# Mutating an antibody Fv against a Brevundimonas DUF4160 domain-containing protein

Target, the DUF4160 domain-containing protein: MPTILQIGPYRFFFYSHEPNEPPHIHVASGRATAKVWTGTVSLARSKGFPAHELGAIIRLVRSNRELFLEAWHDHFGASPNI

Starting antibody Fv: VH: DVQLVESGGGLVQPGGSRKLSCSASGFTFSSNDMHWVRQAPEKGLEWVAYIRSGGGSTYYADTVKGRFTISRDDPKNTLFLQMTSLRSEDTAMYYCVRGKEVGEVNVMDFWGQGTTLTVSS VL: DIVMTQATSSVPVTPGESVSISCRSSKSLTEEPEATALYWFLQRPGQSPQLLIYRASRRFSGVPDRFSGSGSGTAFTLTISRLEAEDVGVYYCMQDVTNEDTFGAGTKLELK

Folding the sequences together gives this model.
């Protein structure tokens, strides 16, 4: 399960197997977790984060959107050699 | 050497108040989530409360909401459980429990020896 | 609130046998399969609980390989192969899918 980025208390990562979903990133801090769609930069679900931290997380995902999208496609998607 | 040492138990009358403490050592306390879990005599385990590393994010079992407050003093490596409006069903061994990140999840990996609270008239 | 059910409260056992302990949840614990929120703990007589299994099937550090966990969705099993005398005690399942953890009532293993 690769960690893509660590910012302060937040660890941004993918699970090893992500079937049939749009690009997204998981975030953890302690046992608090969130799933964020990276295309729309919108929260899919969360557990344990108060509202102000969810706001900060969304801003961090927005600031690193291209990094996360590139990492997603490198990890799960194969680009045709075209 | 990881240690968690609970204290502050004892006998309390119904309706009373008590504050439990847990002294931590052997690890970076401020980087770990913490829990209280209790066990009534001859009974099973009941999760009571949670506080995230750094504080601020807390959650409680329905049976204790509004009566118990979990807190932490990270500089002093100490976890607290402030209990009020105590009832006989709060009689239990209270365990201080560390939450540690292991791979993809945060687990209750280390438990103290507990302190006993008895709520009786 | 997620209810955790261990239907069997006690199992008499003999060293060397294999034994399985069941746990059911009132809701699925596998919304994120790689973060399945199911844990197993052992409490030996006179001791504090200790973690055995996390993510339904992963052994915690130092736990012997005779302990194995399986299951998904709402049904989970802890299996102990080649049971040893020190394996007696009470086994609890637990979930943390939500912000409020819940334990099963426990299944006690005792020597015959």
């Amino acid at each position: 399960m690769p960690t893509i980025l660590q910012i302060g208390p937040y660890r941004f990562f993918f699970y090893s197997h992500e079937p049939n979903e749009p690009p997204h990133i998981h975030v953890a801090s302690g046992r608090a977790t969130a799933k964020v769609w990276t295309g729309t930069v919108s929260l899919a679900r969360s557990k344990g984060f108060p509202a102000h931290e969810l706001g900060a997380i969304i801003r961090l995902v927005r600031s690193n959107r291209e990094l996360f999208l590139e990492a997603w496609h490198d990890h799960f998607g194969a680009s045709p050699n075209i | 050497d990881v240690q968690l040492v609970e204290s502050g138990g004892g006998l309390v009358q119904p309706g009373g108040s008590r504050k439990l403490s847990c002294s931590a050592s052997g690890f970076t306390f401020s980087s770990n989530d913490m829990h209280w879990v209790r066990q009534a005599p001859e009974k099973g385990l009941e999760w009571v409360a949670y506080i995230r590393s750094g504080g601020g994010s807390t959650y409680y079992a329905d049976t204790v909401k509004g009566r118990f407050t979990i807190s932490r003093d990270d500089p002093k490596n100490t976890l607290f459980l402030q209990m009020t409006s105590l009832r006989s069903e709060d009689t239990a061994m209270y365990y201080c429990v560390r939450g540690k990140e292991v791979g993809e999840v945060n687990v209750m990996d280390f438990w103290g020896q507990g302190t006993t609270l008895t709520v009786s008239s | 609130d997620i209810v955790m059910t261990q239907a069997t409260s006690s199992v008499p056992v003999t060293p060397g046998e294999s034994v399985s302990i069941s746990c059911r949840s009132s809701k699925s614990l596998t919304e994120e399969p790689e973060a399945t929120a199911l844990y197993w703990f052992l409490q030996r007589p006179g001791q504090s609980p200790q973690l055995l299994i996390y993510r339904a099937s992963r052994r915690f550090s130092g736990v012997p390989d005779r302990f194995s966990g399986s299951g998904s969705g709402t049904a989970f099993t802890l299996t102990i192969s080649r049971l040893e005398a020190e394996d007696v005690g009470v086994y609890y399942c637990m979930q943390d899918v939500t912000n409020e953890d819940t334990f099963g009532a426990g299944t006690k293993l005792e020597l015959k």

All structures and binding effects described here were computed, and none has been tested by experiment.

## Trial 1: H:Y50W

H:Tyr50, in CDR-H2, lay against the target's Arg31 (H: and L: mark the antibody's heavy and light chains, each numbered sequentially, and target residues have no prefix). With tryptophan in its place, the design ranked worse. The variant could not be placed reliably on the target, so its contacts are unknown, but the larger ring may have been hard to accommodate beside Arg31.

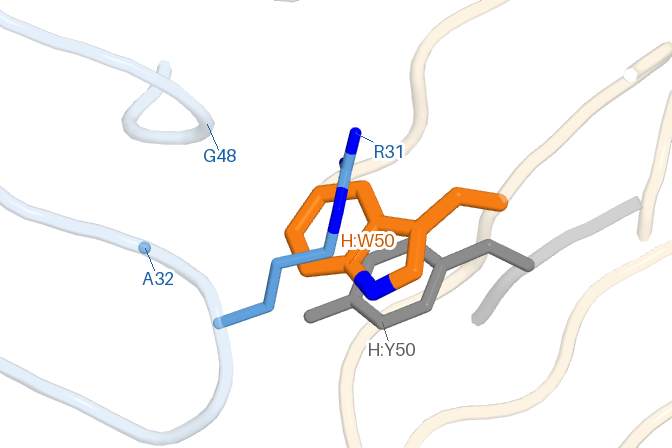
H:Y50W near Arg31, Ala32 and Gly48, with the old side chain in gray, the new one in orange and target residues in blue. Here and below, any dashes link polar atoms that lie close in one sampled model; the text follows the consensus of the predictions, so the two can differ.

## Trial 2: H:N32Y, H:R52Y and L:V97F

H:Arg52, in CDR-H2, rested against Ala32 and Phe49 and formed a salt bridge with Glu53, a helix residue. H:Asn32 had no consistent target contact, and L:Val97 only grazed Lys47. The predicted effect of these three aromatic replacements was strongly negative, and no dependable complex emerged. Losing the salt bridge is a plausible cause, although the mutations cannot be judged separately here.

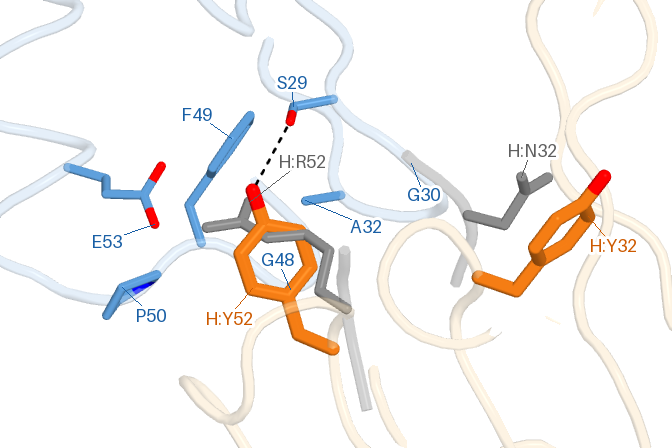
H:R52Y and H:N32Y with Gly30, Ala32, Phe49 and Glu53.

## Trial 3: H:R52M

Here H:Arg52 alone was replaced, testing its contacts with Ala32, Phe49 and Glu53. The methionine variant was predicted to bind far worse, and its position on the target was uncertain. Methionine resembles the long, flexible stem of arginine but has no charge, which suggests that nonpolar contact alone is insufficient at this site.

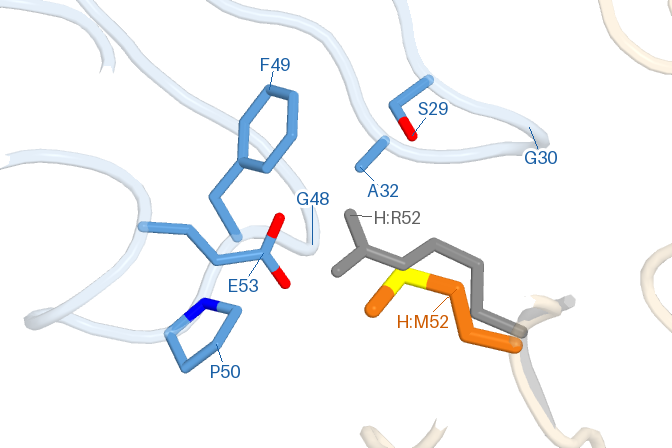
H:R52M beside Ala32, Phe49 and Glu53.

## Trial 4: H:R52F

Phenylalanine was next substituted for the same arginine, the partner of Glu53 and neighbor of Phe49. This variant also ranked far worse and gave no trustworthy binding geometry. A ring could in principle stack with Phe49, but it cannot pair with a carboxylate. Together with the methionine result, this pointed to a need for arginine's charged, hydrogen-bonding tip.

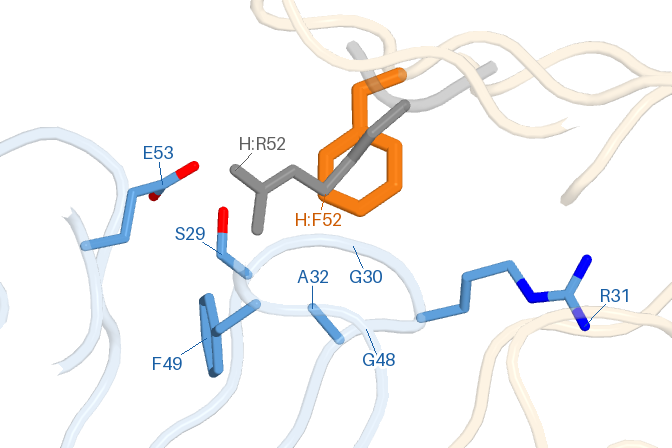
H:R52F among Ala32, Gly48, Phe49 and Glu53.

## Trial 5: H:S57G

H:Ser57, also in CDR-H2, made a hydrogen bond to the backbone of Gly48. Changing it to glycine gave a poorer predicted binder, whose placement was too uncertain for contacts to be read. Glycine removes the hydroxyl and allows the backbone more freedom, and either change could have unsettled the loop.

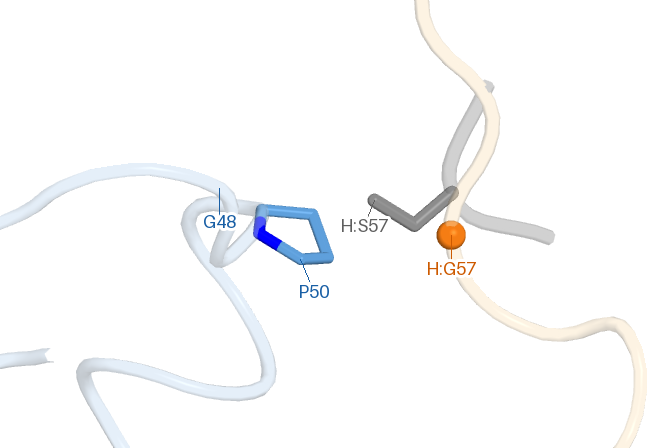
H:S57G next to Gly48 and Pro50.

## Trial 6: L:E34K

In CDR-L1, L:Glu34 lay along Tyr15, Ser16 and His17 and hydrogen-bonded to the backbones of the latter two. Reversing its charge left predicted binding essentially unchanged, and the starting sequence remained the working design.

Lysine still touched Tyr15 and His17 and bonded to the His17 backbone. Nearby, L:Glu31 lost its salt bridge with Arg45, while L:Glu32 and L:Ala35 lost contact with Tyr15. Position 34 apparently did not need a negative charge, perhaps because another long, polar side chain could also reach the target backbone.

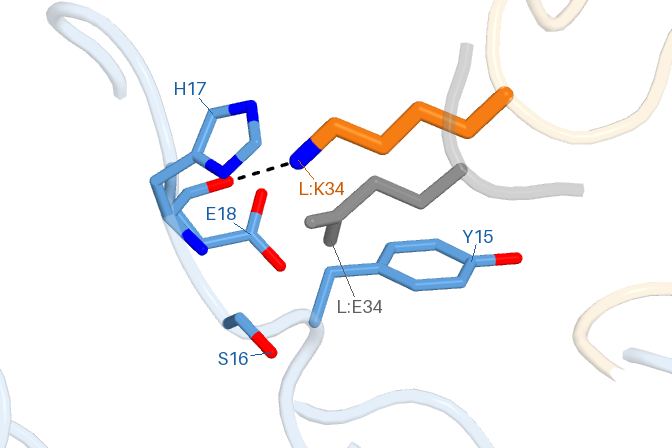
L:E34K alongside Tyr15, Ser16 and His17.

## Trial 7: L:N99K

L:Asn99, in CDR-L3, linked two target loops, hydrogen-bonding through its own backbone to Arg31 and also to the backbone of Gly48. The lysine variant was far inferior by the score and had no well-defined bound arrangement. A long cation near Arg31 and Lys47 would probably be repelled, and might not reproduce the short amide's bonding geometry.

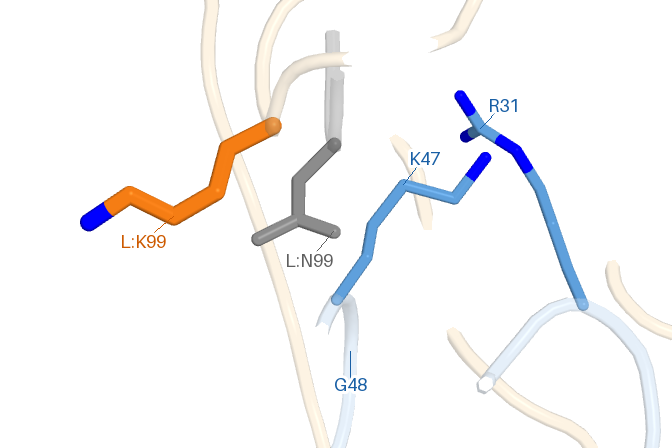
L:N99K near Arg31, Lys47 and Gly48.

## Trial 8: L:E32N

L:Glu32, in CDR-L1, contacted Tyr15 and Arg45 and formed salt bridges with Lys35 and Arg45, although it also lay near the like-charged Glu18. With asparagine there, the predicted effect was negative.

The new residue kept Tyr15 and bonded to the His17 backbone, but the salt bridges were gone. L:Glu31 took over the pairing with Lys35 while coming close to Glu21, and heavy-chain contacts with Gly30, Ala32 and Arg11 disappeared. Pairing with the basic strand residues seems to have been worth more than relief from Glu18.

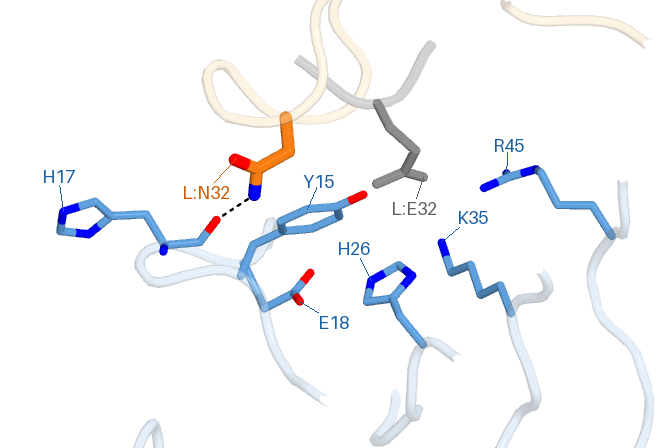
L:E32N with Tyr15, His17, Glu18, Lys35 and Arg45.

## Trial 9: H:Y50L, H:E104V and L:V97E

H:Tyr50 lay against Arg31, H:Glu104 in CDR-H3 touched Met1 and Tyr15, and L:Val97 brushed Lys47. The triple mutant was predicted to bind better and became the working design.

H:Leu50 preserved the Arg31 contact, H:Val104 added Phe13 to its neighbors, and L:Glu97 remained peripheral. H:Arg52 gained a hydrogen bond to the Gly48 backbone, and the backbone bond to Arg31 passed from L:Asn99 to L:Thr98. Among the losses was the salt bridge between L:Asp96 and Lys47. Valine plausibly suited the nonpolar Met1, Phe13 and Tyr15 patch better than glutamate, but no single mutation can be credited.

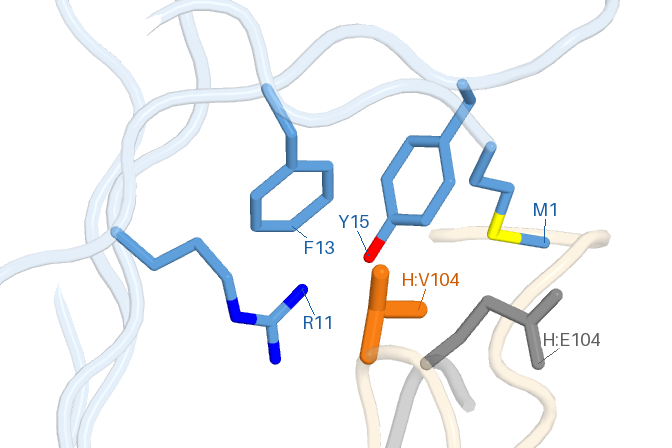
H:E104V facing Met1, Arg11, Phe13 and Tyr15.

## Trial 10: H:V104E, L:E97F and L:T98N

H:Val104 sat on that nonpolar patch, L:Glu97 was at the fringe of Lys47, and the L:Thr98 backbone bonded to Arg31. Mutating all three produced a much poorer predicted binder than the working design.

The restored glutamate kept the patch contacts and even formed a salt bridge with Arg11. L:Phe97 stayed marginal, and L:Asn98 lost the backbone bond. That loss, or the cost of stripping water from a carboxylate beside nonpolar groups, may have outweighed the new ion pair.

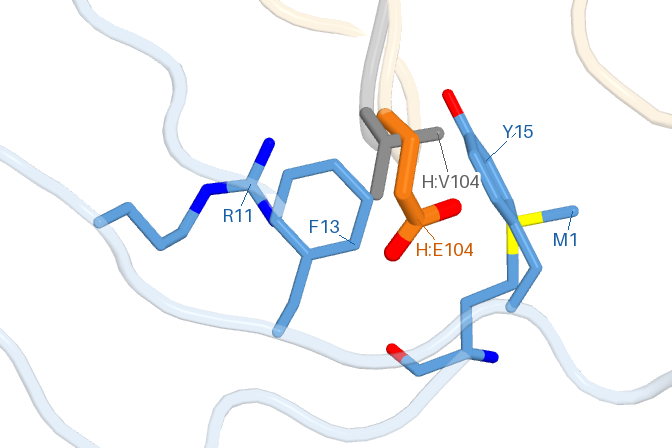
H:V104E with Met1, Arg11, Phe13 and Tyr15.

## Trial 11: H:L50E

H:Leu50, which leaned against Arg31, was changed to glutamate. The variant ranked worse. Glutamate retained the contact and added a salt bridge with Arg31, so the local contacts do not readily explain the result. Arg31 already had a partner in L:Asp101, and another acid in this confined region may have cost more in desolvation than it returned.

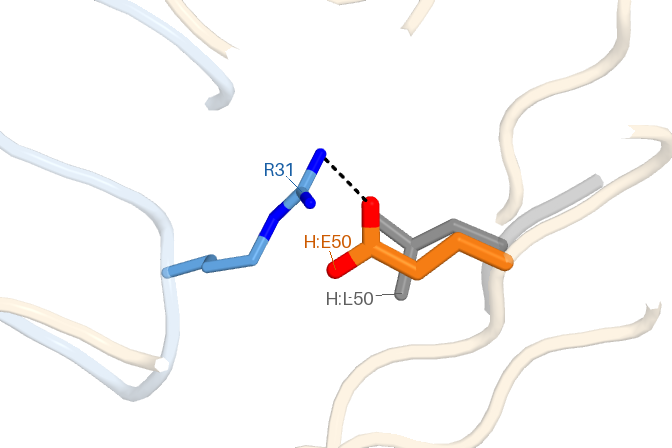
H:L50E beside Arg31.

## Trial 12: H:R52I, L:E32N and L:E34L

H:Arg52 engaged Ala32, Gly48, Phe49 and Glu53. L:Glu32 touched Tyr15 and paired with Arg45, while L:Glu34 lay by Met1, Tyr15 and Ser16 and bonded to the Ser16 and His17 backbones. The combined predicted effect was strongly negative, and the modeling did not settle on a complex. Removing H:Arg52 and introducing L:E32N had each been unfavorable earlier, so the leucine's contribution remained unknown.

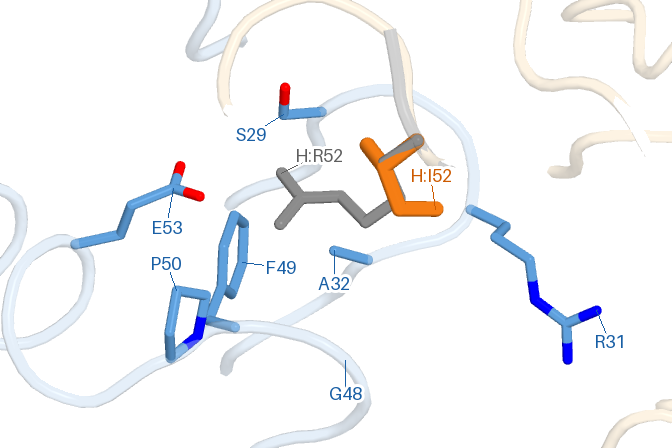
H:R52I, with the variant laid onto the earlier design's pose, near Ala32, Gly48, Phe49 and Glu53.

## Trial 13: H:N106Y

H:Asn106, in CDR-H3, lay against Gly30 and Arg31. The tyrosine variant was superior by the score and was carried forward as the working design.

Tyrosine touched the same residues. Elsewhere, L:Asp96 regained its salt bridge with Lys47, H:Glu101 gave up its pairing with Arg11, and H:Val104 lost Tyr15. A flat ring can cover the backbone exposed at a glycine and lie along an arginine side chain, so fuller coverage of this loop is a likely explanation.

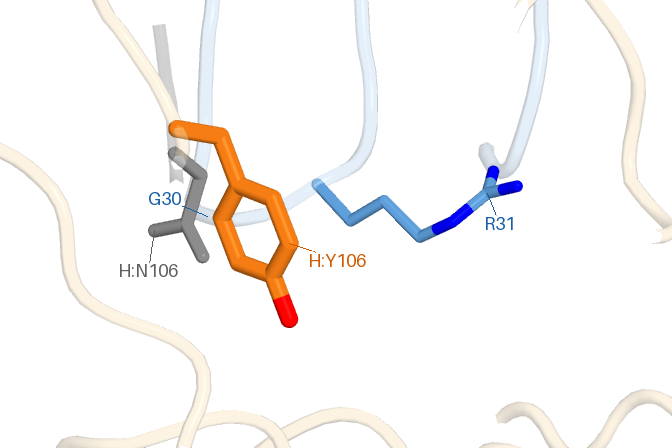
H:N106Y against Gly30 and Arg31.

## Trial 14: H:R52T, H:Y59Q and H:Y106W

H:Arg52 still reached Ala32, Gly48, Phe49 and Glu53. H:Tyr59 rested on Gly48 and bonded to its backbone, and H:Tyr106 covered Gly30 and Arg31. With all three replaced, the design was predicted to bind much worse and could not be positioned with confidence. The loss of arginine could account for this by itself, leaving the other two mutations unresolved.

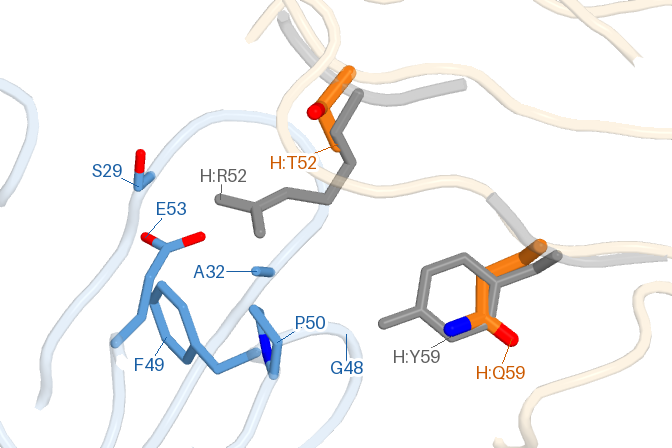
H:R52T and H:Y59Q, with the variant superimposed on the earlier design's pose, near Gly48, Phe49 and Glu53.

## Trial 15: H:S57D, L:N99S and L:D101Q

By now H:Ser57 only skimmed Pro50 and Glu53. L:Asn99 bonded to the Gly48 backbone, and L:Asp101 formed a salt bridge with Arg31. The triple mutant ranked far worse, with no reliable model of its interface. Glutamine removed the charge facing Arg31, serine may have been too short to reach Gly48, and aspartate may have been repelled by Glu53. These possibilities could not be separated.

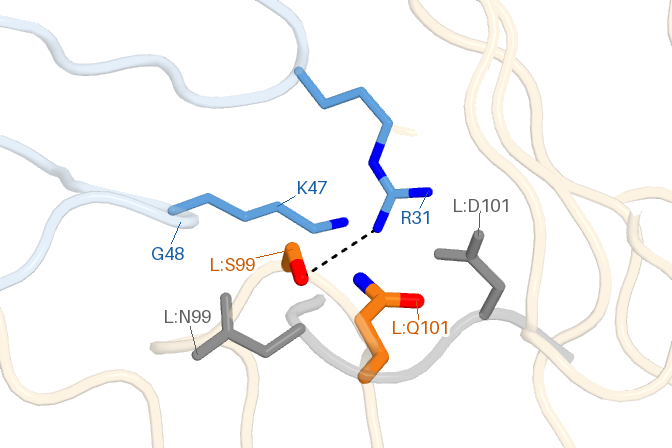
L:N99S and L:D101Q near Arg31, Lys47 and Gly48.

## Trial 16: H:S57L

The same serine, at the edge of Pro50 and Glu53, was changed to leucine alone. The result was inferior by the score. Leucine made contact with Pro50, but H:Arg52 lost Ala32, Phe49 and its bond to the Gly48 backbone. The added bulk probably displaced this important neighbor. Since glycine had also been unfavorable, a small polar side chain appeared to fit best.

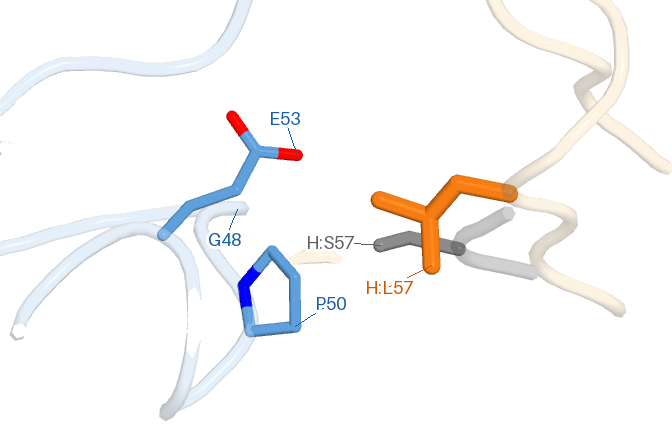
H:S57L beside Gly48, Pro50 and Glu53.

## Trial 17: L:E34Y

In the working design, L:Glu34 touched Tyr15 and bonded to the Ser16 backbone. Tyrosine here had a large negative predicted effect. It kept the Tyr15 contact but lost the hydrogen bond, and L:Glu32 no longer nestled against His26 and Arg45. Given that lysine had been tolerated in the starting design, the rigid, bulky ring was a likelier problem than the loss of negative charge.

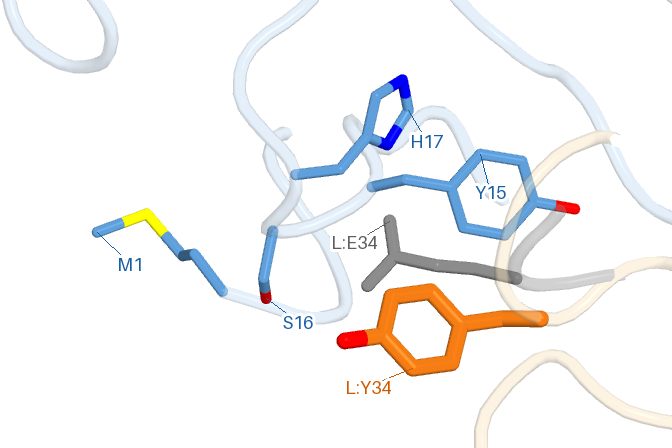
L:E34Y near Met1, Tyr15, Ser16 and His17.

## Trial 18: H:D33E, H:E101Q and H:V104L

H:Asp33, in CDR-H1, bonded to the Arg31 backbone. H:Glu101 lay against Gly30 and bonded to its backbone, and H:Val104 touched Met1, Arg11 and Phe13. These conservative mutations together gave a far poorer predicted binder.

H:Glu33 kept its bond and added contact with Gly30, while H:Leu104 retained valine's partners. H:Gln101, however, left Gly30 and merely brushed Arg11, and H:Arg52 lost Ala32. The longer side chains or the neutralized acid may have disturbed the fit around Gly30, but the contacts only partly explain so large a change.

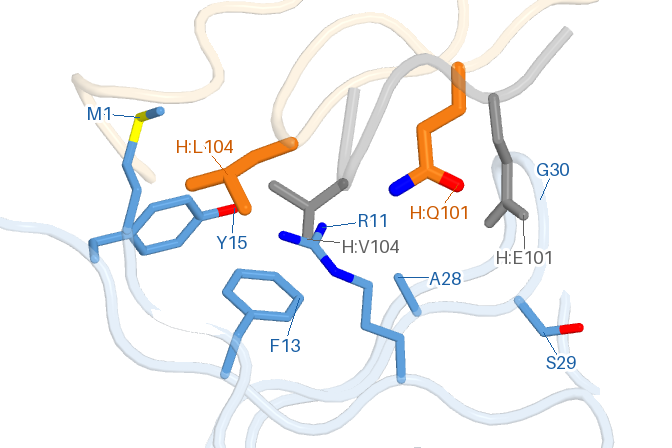
H:V104L and H:E101Q with Met1, Arg11, Phe13 and Gly30.

## The final design and what the target favors

The best design came from trial 13 and carried H:Y50L, H:E104V, H:N106Y and L:V97E. It ranked far better than the starting antibody, and its interface was predicted with moderate confidence.

Final sequence: VH: DVQLVESGGGLVQPGGSRKLSCSASGFTFSSNDMHWVRQAPEKGLEWVALIRSGGGSTYYADTVKGRFTISRDDPKNTLFLQMTSLRSEDTAMYYCVRGKEVGVVYVMDFWGQGTTLTVSS VL: DIVMTQATSSVPVTPGESVSISCRSSKSLTEEPEATALYWFLQRPGQSPQLLIYRASRRFSGVPDRFSGSGSGTAFTLTISRLEAEDVGVYYCMQDETNEDTFGAGTKLELK

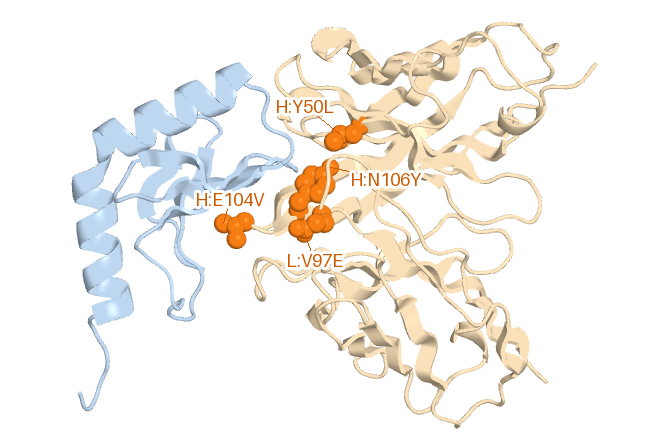
The final complex, with the target in pale blue, the antibody in pale orange and side chains that differ from the start as orange spheres.

The predictions most consistently favored arginine at H:52, where it pairs with Glu53 while contacting Ala32, Phe49 and the Gly48 backbone. They also favored a small serine beside it at H:57 and asparagine at L:99, which bonds to Gly48 as H:Tyr59 does.

Around Gly30 and Arg31, the preferred design combined an aromatic ring at H:106, leucine at H:50, backbone-bonding acids at H:33 and H:101, and a charge partner for Arg31 at L:101. Valine at H:104 faced Met1 and Phe13, although its support, like that for the three acids, came only from combined mutations. In CDR-L1, the predictions favored an acid at L:32 for Lys35 and Arg45, and a flexible polar residue at L:34.

The predictions argued against uncharged replacements for H:Arg52, lysine at L:99, and extra bulk at H:50, H:57 or L:34. They also argued against adding an acid at H:50 simply because an arginine was within reach, since a new salt bridge did not ensure better predicted binding.